Student: The target is a UspA domain-containing protein from Pteriomorphia, a group of bivalve molluscs, and the binder is a 65-residue minibinder. Each chain is numbered from its own first residue.
Target sequence: MAAQEKTRVCLIAVDGSKHSNYAVDWFIKYVHRPNDRTILITCVDHTTAFAYGNVSMVPGNPDAITLAYKHEEKKAKDVLHKLEEEVLKHGVVAETLKVAGEAGEVIVRKAVEYEADMIVTGCRGLGQIRRTMMGSVSDYIIHHAHVPVLICRHE
Starting binder: QPLPLFESIREAVDYVLANRVDVPPEEVEDDDDGLLRRIPLRQLPGLDAEAARNVFIYYRPRRPQ

Co-folded model of the target and the binder:
Amino acid sequence: MAAQEKTRVCLIAVDGSKHSNYAVDWFIKYVHRPNDRTILITCVDHTTAFAYGNVSMVPGNPDAITLAYKHEEKKAKDVLHKLEEEVLKHGVVAETLKVAGEAGEVIVRKAVEYEADMIVTGCRGLGQIRRTMMGSVSDYIIHHAHVPVLICRHE
Amino acid sequence: QPLPLFESIREAVDYVLANRVDVPPEEVEDDDDGLLRRIPLRQLPGLDAEAARNVFIYYRPRRPQ
């Protein structure tokens, strides 16, 4: 007798913020089931890292560009590693997925690719004035995903 | 039809994932196709109010075909 032949696939979008960390912890405590396939996904947007994290981006300095890219790659790996260890403390063995690209698009596309049954994401607590803001990434996901999206707001 | 009295958030989430059209949703602004629905988890009966306070489920109803 086969118990269950299809595993529920839960894709959790993380970026190392307290908001995404809260969403992971909440999901593990209140939603997770032992047979779930839990995937922690983070996105690396090298165009943002290029424009944002490297003030020495003068044309003709390729070493500075390379270092910025490596820094963003390492930062993403560290985010996933820390969260993977954190959920393991609760008995959850998560898969990790690091993908280059715009976060909202990547997460929706990977949800289709991995046949996710749900997407979980954190949202900045909106005591801020922009009440319609869930963050641009979360907003993109809820409008484009074809599976349910759990939004965890944390102040 | 009235929602069941849920014994856990886990049960409530499973219910929403399986029965999208039976849960009374809130409308979502700026929805291009008018089909995006939002369920504040705190509206589901039986749940721990603090655990459910700031969580929302966004979904589209399943098409009949």
């Amino acid at each position: 007798m086969a118990a269950q032949e299809k595993t529920r696939v839960c894709l959790i979008a993380v970026d190392g913020s307290k908001h995404s960390n809260y969403a992971v912890d909440w999901f593990i405590k209140y939603v997770h089931r032992p047979n779930d396939r839990t995937i922690l996904i983070t996105c690396v947007d090298h165009t943002t890292a290029f424009a944002y994290g490297n003030v020495s981006m003068v044309p003709g300095n390729p070493d500075a560009i390379t270092l910025a890219y490596k820094h963003e790659e390492k930062k993403a790996k560290d985010v996933l590693h820390k969260l993977e260890e954190e959920v393991l403390k609760h008995g959850v063995v998560a898969e990790t997925l690091k993908v280059a690209g715009e976060a909202g698009e990547v997460i929706v596309r990977k949800a289709v690719e991995y046949e996710a049954d749900m997407i979980v994401t954190g949202c900045r607590g909106l005591g801020q004035i922009r009440r319609t803001m869930m963050g641009s990434v979360s907003d993109y996901i809820i409008h484009h995903a074809h599976v349910p999206v759990l939004i965890c707001r944390h102040e | 039809q009235p929602l069941p009295l849920f014994e856990s958030i886990r049960e409530a989430v499973d219910y929403v994932l399986a029965n999208r059209v039976d849960v009374p949703p809130e409308e979502v602004e700026d929805d291009d196709d008018g089909l995006l629905r939002r369920i504040p988890l705190r509206q589901l009966p039986g749940l721990d109010a603090e655990a459910a306070r700031n969580v929302f489920i966004y979904y589209r109803p399943r098409r009949p075909q």
What does the binder's site on the target look like?

Tutor: It is mostly oily, with positive charge at its edges. Target helices supply Tyr22, Trp26, Tyr30, Val31, Ile142 and His143, and a target strand supplies Val149, Leu150, Ile151 and Cys152. Arg8, Arg33 and Arg153 bring the charge. The binder lays its first helix near Tyr30 and Arg33, and runs its third strand along the target's strand, with backbone hydrogen bonds between them. Structures and outcomes alike are computed, not measured: the effect of each substitution is inferred from the interface score of a structure prediction model. Whether any design really binds is unknown.

Student: The first design changes four binder residues: Pro2→Glu, Leu35→Val, Phe56→Ser and Tyr59→Phe. Pro2 and Leu35 have no steady contact with the target. On strand 3, Phe56 lies against the target's Arg153 and Tyr59 against its Pro148. What happens?

Tutor: The score hardly moves, so the starting design remains the current lead. Ser56 gives up the contact with Arg153 but keeps its backbone hydrogen bond to Ile151, and Phe59 still covers Pro148. Perhaps the Phe56 ring adds little, since it sits beside a charged residue.

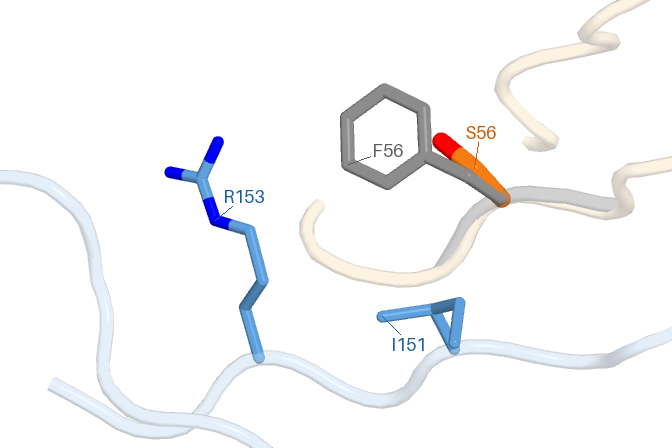
Close-up of Phe56→Ser, with the old side chain in gray, the new one in orange and the target's Ile151 and Arg153 in blue. The close-ups each come from a single predicted structure, whose polar contacts are dashed; the description keeps to bonds found in a majority of the models.

Student: Next come Ala51→Met, Ile57→Leu and Tyr58→Met. Ala51, on helix 2, touches the target's Tyr30, and its backbone hydrogen-bonds to Trp26. On strand 3, Ile57 meets Leu150, while Tyr58 covers Met134, Ile142 and Ile151. Does the larger, more flexible methionine help?

Tutor: No, the modelled interaction gets weaker, and the lead is unchanged. Met51 loses the hydrogen bond to Trp26, and Met58 loses Met134. Leu57 still meets Leu150. The loss of an aromatic ring at 58 may matter, but three substitutions came together, so none can be blamed alone.

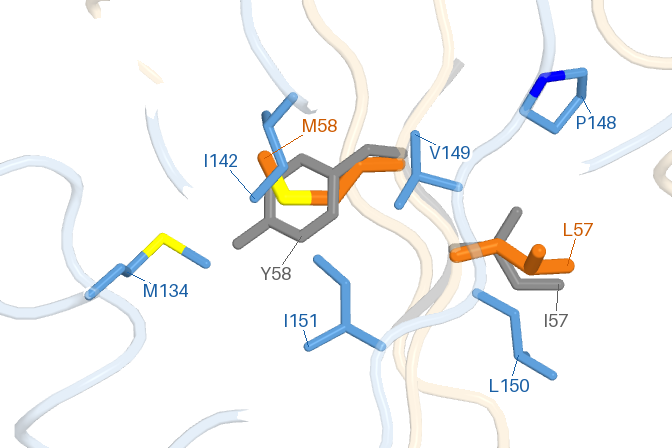
Close-up of Tyr58→Met and Ile57→Leu, with the target's Met134, Ile142, Pro148, Val149, Leu150 and Ile151.

Student: Now Leu36→Val, Asn54→Tyr and Arg60→Tyr. Leu36, on strand 2, packs against the target's Ile142 and His143. Asn54, in a loop, pairs with Arg153 through its backbone. The Arg60 side chain hydrogen-bonds to the backbone of Ile142 and His143. How does this design compare with the lead?

Tutor: It is far inferior by the score, and nothing is carried forward. Val36 and Tyr60 make only glancing contact with the target, and Tyr54 keeps its backbone bond but leans on Glu155 instead of Arg153. A likely factor is that the shorter Val36 fills less space, and that Arg60's hydrogen bonds go unreplaced.

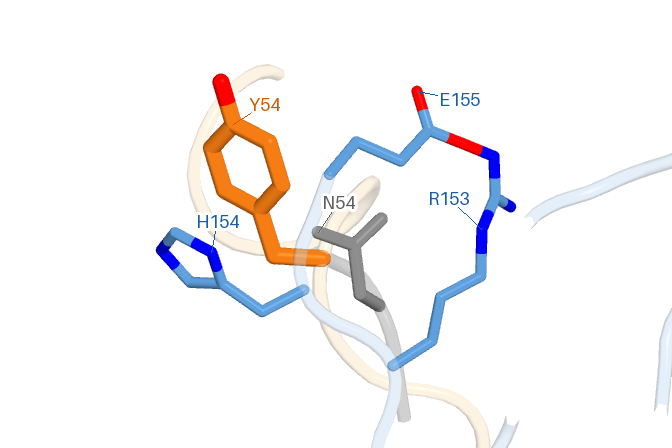
Close-up of Asn54→Tyr, with the target's Arg153, His154 and Glu155.

Student: Then Val13→Ile, Ile57→Leu and Tyr59→Asn. Val13, on helix 1, sits on the target's Val31 and Leu150; Ile57 also touches Leu150, and Tyr59 touches Pro148. Is this an improvement?

Tutor: It scores below the current lead, which stays. Ile13 holds Val31 but loses Leu150, while Leu57 and Asn59 keep their contacts. A small polar side chain probably suits Pro148 less well than an aromatic one, though the three changes can't be separated.

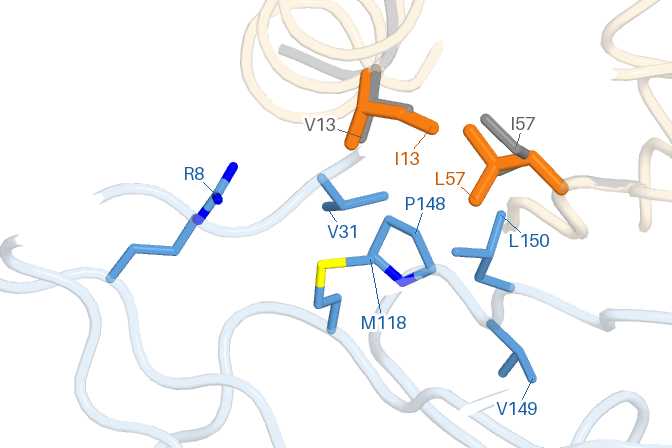
Close-up of Val13→Ile and Ile57→Leu, with the target's Arg8, Val31, Met118, Pro148, Val149 and Leu150.

Student: What about Asn54→Asp with Val55→Leu? Asn54 is the loop residue beside the target's Arg153, and Val55, which begins strand 3, packs on Trp26 and Cys152.

Tutor: The two are level by the score, so the lead is kept. Asp54 adds a hydrogen bond to the target's Tyr22, and Leu55 covers the same two residues as Val55. Elsewhere, though, Arg10 loses its contacts with Val31 and Val13 loses Leu150, which may offset the gain.

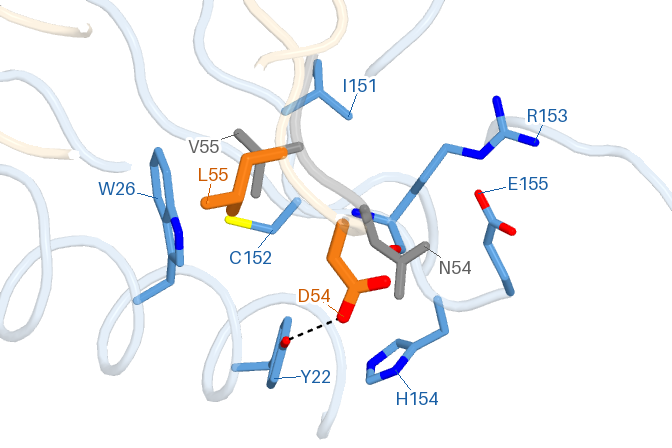
Close-up of Asn54→Asp and Val55→Leu, with the target's Tyr22, Trp26, Ile151, Cys152, Arg153, His154 and Glu155.

Student: The next design has Arg20→Glu, Leu36→Gln, Ala51→Met and Val55→Ser. Arg20, in the loop after helix 1, rests on the target's Pro148. Leu36 meets Ile142 and His143, Ala51 meets Trp26 and Tyr30, and Val55 meets Trp26 and Cys152. Can the site take that much polarity?

Tutor: Apparently not: the modelled interaction gets much weaker, and the lead stands. Glu20 has no steady contact, Gln36 only grazes its old partners, Met51 again lacks the hydrogen bond to Trp26, and Ser55 loses Cys152. Small or polar side chains in oily spots are the probable problem, with the blame shared among four changes.

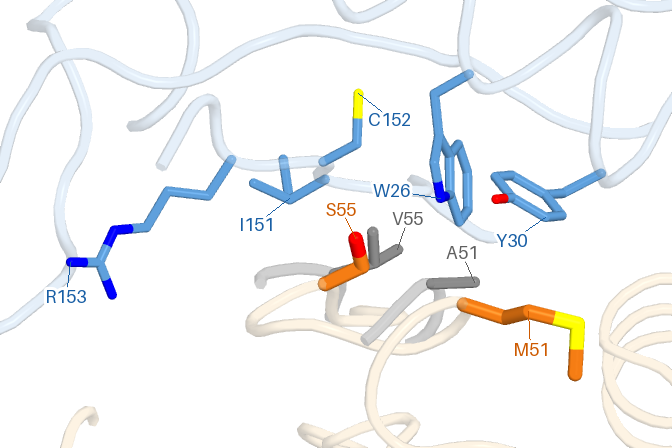
Close-up of Val55→Ser and Ala51→Met, with the target's Trp26, Tyr30, Ile151, Cys152 and Arg153.

Student: Now Leu17→Ile and Tyr58→Ile. Leu17, near the end of helix 1, packs on the target's Met118 and Pro148. Tyr58 still covers Met134, Ile142 and Ile151. Would a branched side chain do at both places?

Tutor: This design is inferior by the score, so neither substitution is kept. Ile17 holds both of its partners. Ile58 keeps Ile142, Ile151 and the backbone bond to Val149, but loses Met134. The contacts point more toward 58 than 17, perhaps because isoleucine lacks the broad ring.

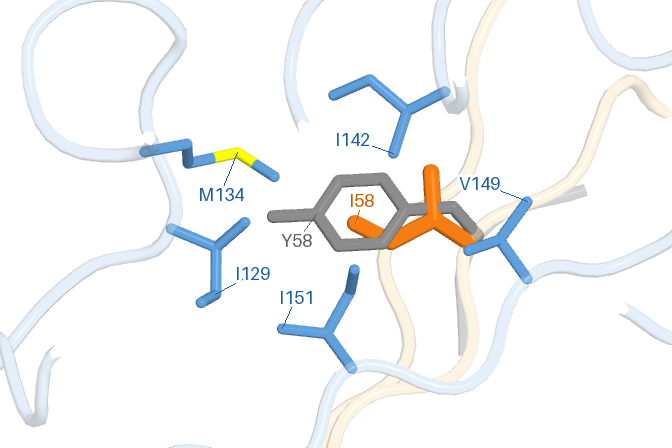
Close-up of Tyr58→Ile, with the target's Ile129, Met134, Ile142, Val149 and Ile151.

Student: Next are Ala18→Asn, Leu44→Met and Phe56→Thr. Ala18, on helix 1, and Leu44, in a loop, have no steady contact with the target. Phe56 touches Arg153. Where does that lead?

Tutor: It scores above the current lead and replaces it, so all three substitutions carry forward. Thr56 drops the contact with Arg153 and keeps the backbone bond to Ile151; Asn18 and Met44 still touch nothing steadily. The contacts don't explain the gain, and no single change can claim it.

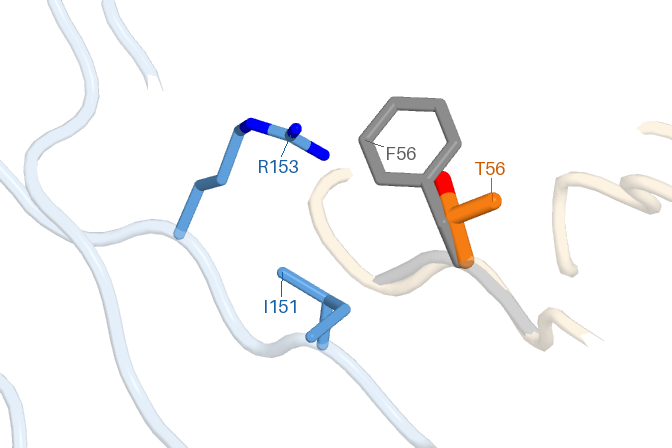
Close-up of Phe56→Thr, with the target's Ile151 and Arg153.

Student: On that new lead, the design makes Pro2→Glu, Glu11→Asp, Arg53→Lys and Pro61→Val. Glu11, on helix 1, only brushes the target's Arg33, and the other three have no steady contact. Does anything change?

Tutor: Yes, the modelled interaction gets stronger, and this becomes the lead with all four substitutions. Asp11 forms a salt bridge with Arg33, and the binder's unchanged Glu29 gains a hydrogen bond to His143. Opposite charges meeting at Arg33 plausibly help, but the four changes are not tested separately.

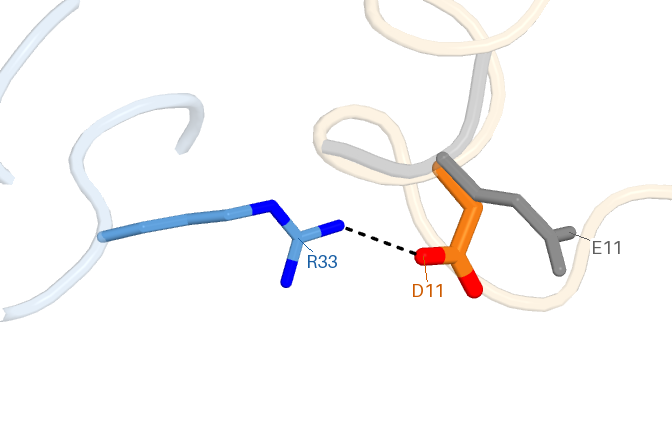
Close-up of Glu11→Asp, with the target's Arg33.

Student: Then Arg10→Leu, Asp11→Leu and Val55→Lys. The Arg10 side chain hydrogen-bonds to the backbone of the target's Lys29 and His32 and also covers Tyr30, Val31 and Arg33. Asp11 has its salt bridge with Arg33, and Val55 lies on Trp26 and Cys152. What becomes of them?

Tutor: The design scores below the lead and is set aside. Leu10 loses the side-chain hydrogen bonds and Tyr30, and Leu11 loses the salt bridge. Lys55 does reach Tyr22 and the backbone of Arg153, yet that doesn't make up the difference. Lost polar and charged contacts on helix 1 are a reasonable explanation.

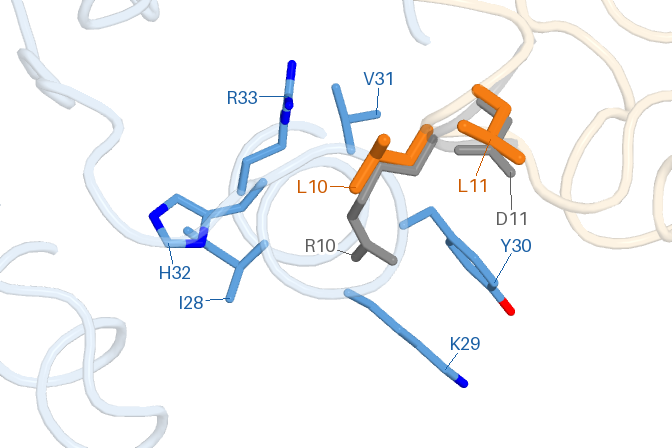
Close-up of Arg10→Leu and Asp11→Leu, with the target's Ile28, Lys29, Tyr30, Val31, His32 and Arg33.

Student: How about Arg20→Met and Tyr58→Arg? Arg20 rests on the target's Pro148, and Tyr58 on Met134, Ile142 and Ile151.

Tutor: It is inferior by the score, and the lead holds. Met20 has no steady contact. Arg58 gains hydrogen bonds to the backbone of Ile142 and Ala145, but loses Met134 and Ile151. A charged side chain is probably a poor trade for a ring in this oily patch.

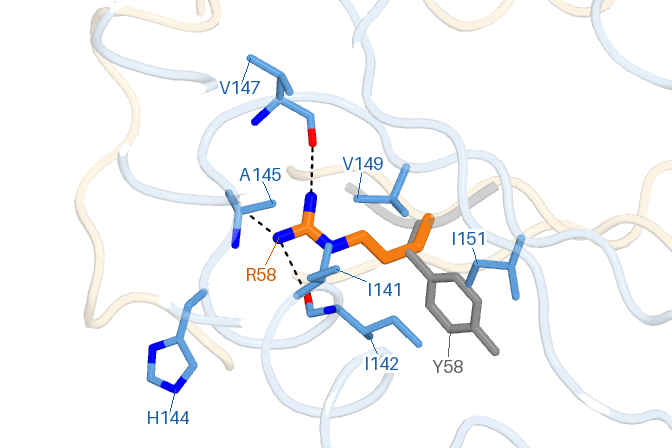
Close-up of Tyr58→Arg, with the target's Ile141, Ile142, His144, Ala145, Val147, Val149 and Ile151.

Student: The next design combines Asp14→Glu, Glu29→Gln, Leu36→Gln and Tyr58→Phe. Asp14, on helix 1, forms salt bridges with the target's Arg8 and Arg33. Glu29, on strand 1, hydrogen-bonds to His143, Leu36 packs on His143, and Tyr58 keeps its usual place. Phenylalanine at least retains the ring, so does it hold up?

Tutor: The whole design falls far below the lead. Glu14 keeps both salt bridges, but Gln29 loses His143, Gln36 trades packing for a hydrogen bond to the backbone of Ile142, and Phe58 loses Met134. The loss of Glu29's charge and Leu36's oily surface may both contribute; Phe58 can't be judged on its own here.

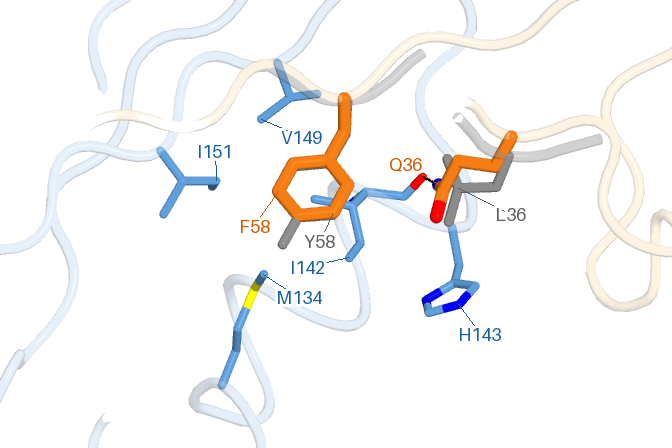
Close-up of Tyr58→Phe and Leu36→Gln, with the target's Met134, Ile142, His143, Val149 and Ile151.

Student: Now Leu17→Ile returns, this time with Pro25→Gly. Leu17 currently touches the target's Pro148, and Pro25, in a loop, has no steady contact. Is the result different?

Tutor: It is: this design is superior by the score and becomes the lead, carrying both substitutions. Ile17 moves from Pro148 to Met118, and Val13 also reaches Met118. Arg20 now hydrogen-bonds to the backbone of His146, and Arg62 to His146 itself. These added contacts fit the gain, but don't show which substitution brings it.

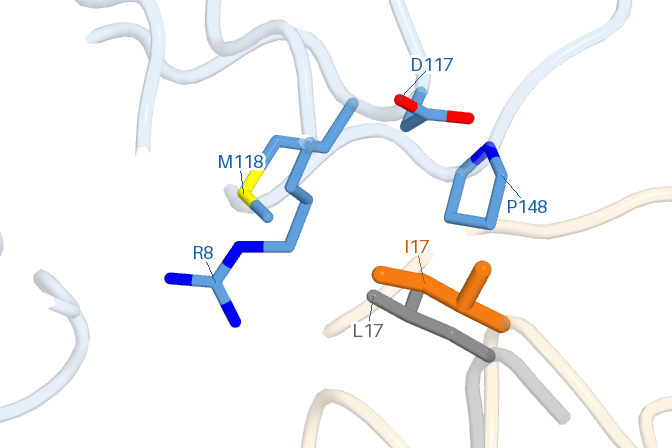
Close-up of Leu17→Ile, with the target's Arg8, Asp117, Met118 and Pro148.

Student: What if two positions revert, Ile17→Leu and Thr56→Phe? Ile17 touches the target's Met118, and Thr56 has only its backbone bond to Ile151.

Tutor: There is no real difference in score, so the lead stays as it is. Leu17 touches Arg8, Met118 and Pro148, and Phe56 regains Arg153, while Arg62 loses His146. More contacts do not bring a better prediction here, and the contacts don't say why.

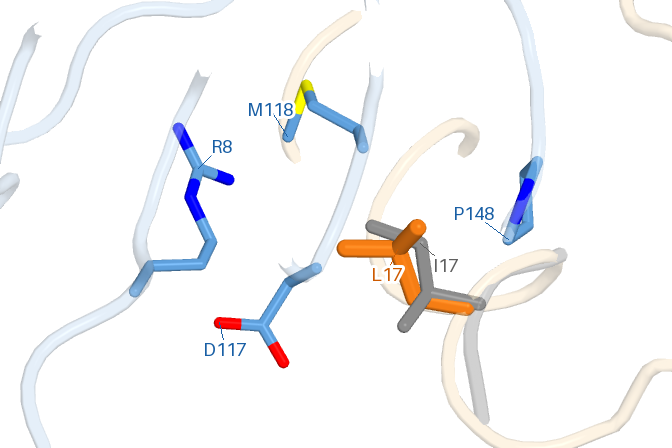
Close-up of Ile17→Leu, with the target's Arg8, Asp117, Met118 and Pro148.

Student: Then Ile9→Leu, Arg10→Leu, Arg20→Lys and Tyr58→Ile. Ile9, on helix 1, packs on the target's Trp26 and Tyr30. Arg10 and Arg20 hydrogen-bond to target backbone, and Tyr58 covers Ile142 and Ile151. How does this one fare?

Tutor: The modelled interaction gets far weaker, and the lead is untouched. Leu9 keeps its partners and Ile58 keeps its own, but Leu10 loses its side-chain hydrogen bonds and Lys20 has no steady contact. The missing hydrogen bonds are a likely part of the cause, though four changes are mixed.

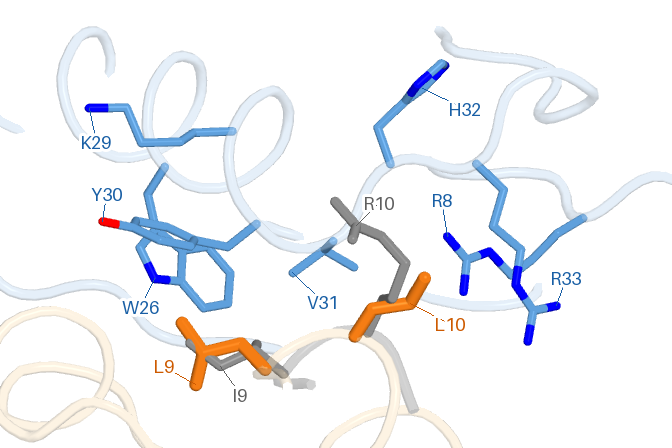
Close-up of Arg10→Leu and Ile9→Leu, with the target's Arg8, Trp26, Lys29, Tyr30, Val31, His32 and Arg33.

Student: And Arg10→Met with Glu29→Asp? Arg10 hydrogen-bonds to the backbone of the target's Lys29 and His32, and Glu29 to His143.

Tutor: This design, too, scores below the lead. Met10 packs on Arg8, Val31, Arg33 and Met118 but makes no hydrogen bonds, and the shorter Asp29 barely reaches His143. Lost polar contacts at both positions probably count against it.

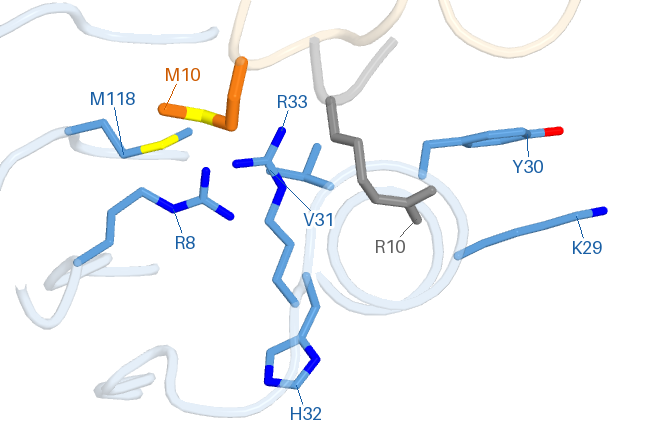
Close-up of Arg10→Met, with the target's Arg8, Lys29, Tyr30, Val31, His32, Arg33 and Met118.

Student: So which design comes out best overall?

Tutor: The one that introduced Leu17→Ile and Pro25→Gly, on top of Ala18→Asn, Leu44→Met, Phe56→Thr, Pro2→Glu, Glu11→Asp, Arg53→Lys and Pro61→Val. By the score it is far superior to the starting design, and its predicted interface is confident.
Best design: QELPLFESIRDAVDYVINNRVDVPGEEVEDDDDGLLRRIPLRQMPGLDAEAAKNVTIYYRVRRPQ

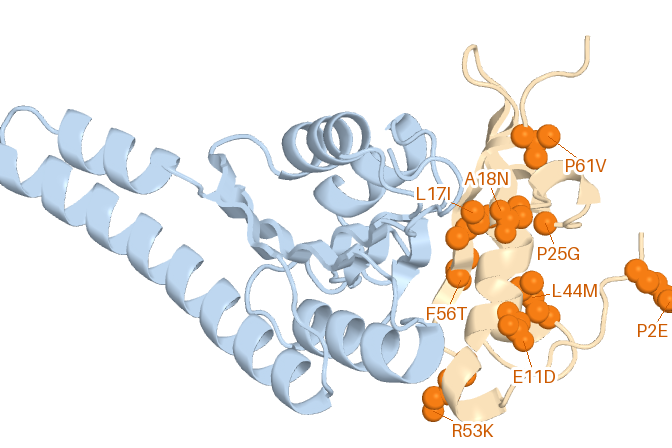
The whole final complex, with the target in pale blue, the binder in pale orange and the side chains that differ from the start as orange spheres.

Student: What does this target want from a binder, then?

Tutor: The predictions favor an oily strand 3 framed by charged and hydrogen-bonding side chains. Tyrosine is favored at 58: Met, Ile, Arg and Phe all appear there only in weaker designs, though always with other changes. Position 55 wants a medium-sized oily side chain, since Val and Leu score alike while Ser and Lys come in weaker designs. Leu36 is best left alone, as Val and Gln appear only in far weaker ones.

On helix 1, the predictions favor Arg10 for its hydrogen bonds to target backbone, and acidic residues at 11 and 14 facing the target's arginines. Glu29 suits His143, and Arg20 and Arg60 also look worth keeping. Position 17 accepts Leu or Ile, and position 56 tolerates Ser, Thr or Phe, so its side chain matters less than its backbone bond.

What to avoid is polar replacements in the oily patch, oily ones where arginine makes hydrogen bonds, and Met at 51, where the bond to Trp26 disappears both times. Most of these substitutions were tested in groups, so each lesson is a lead to test singly, not a proven rule.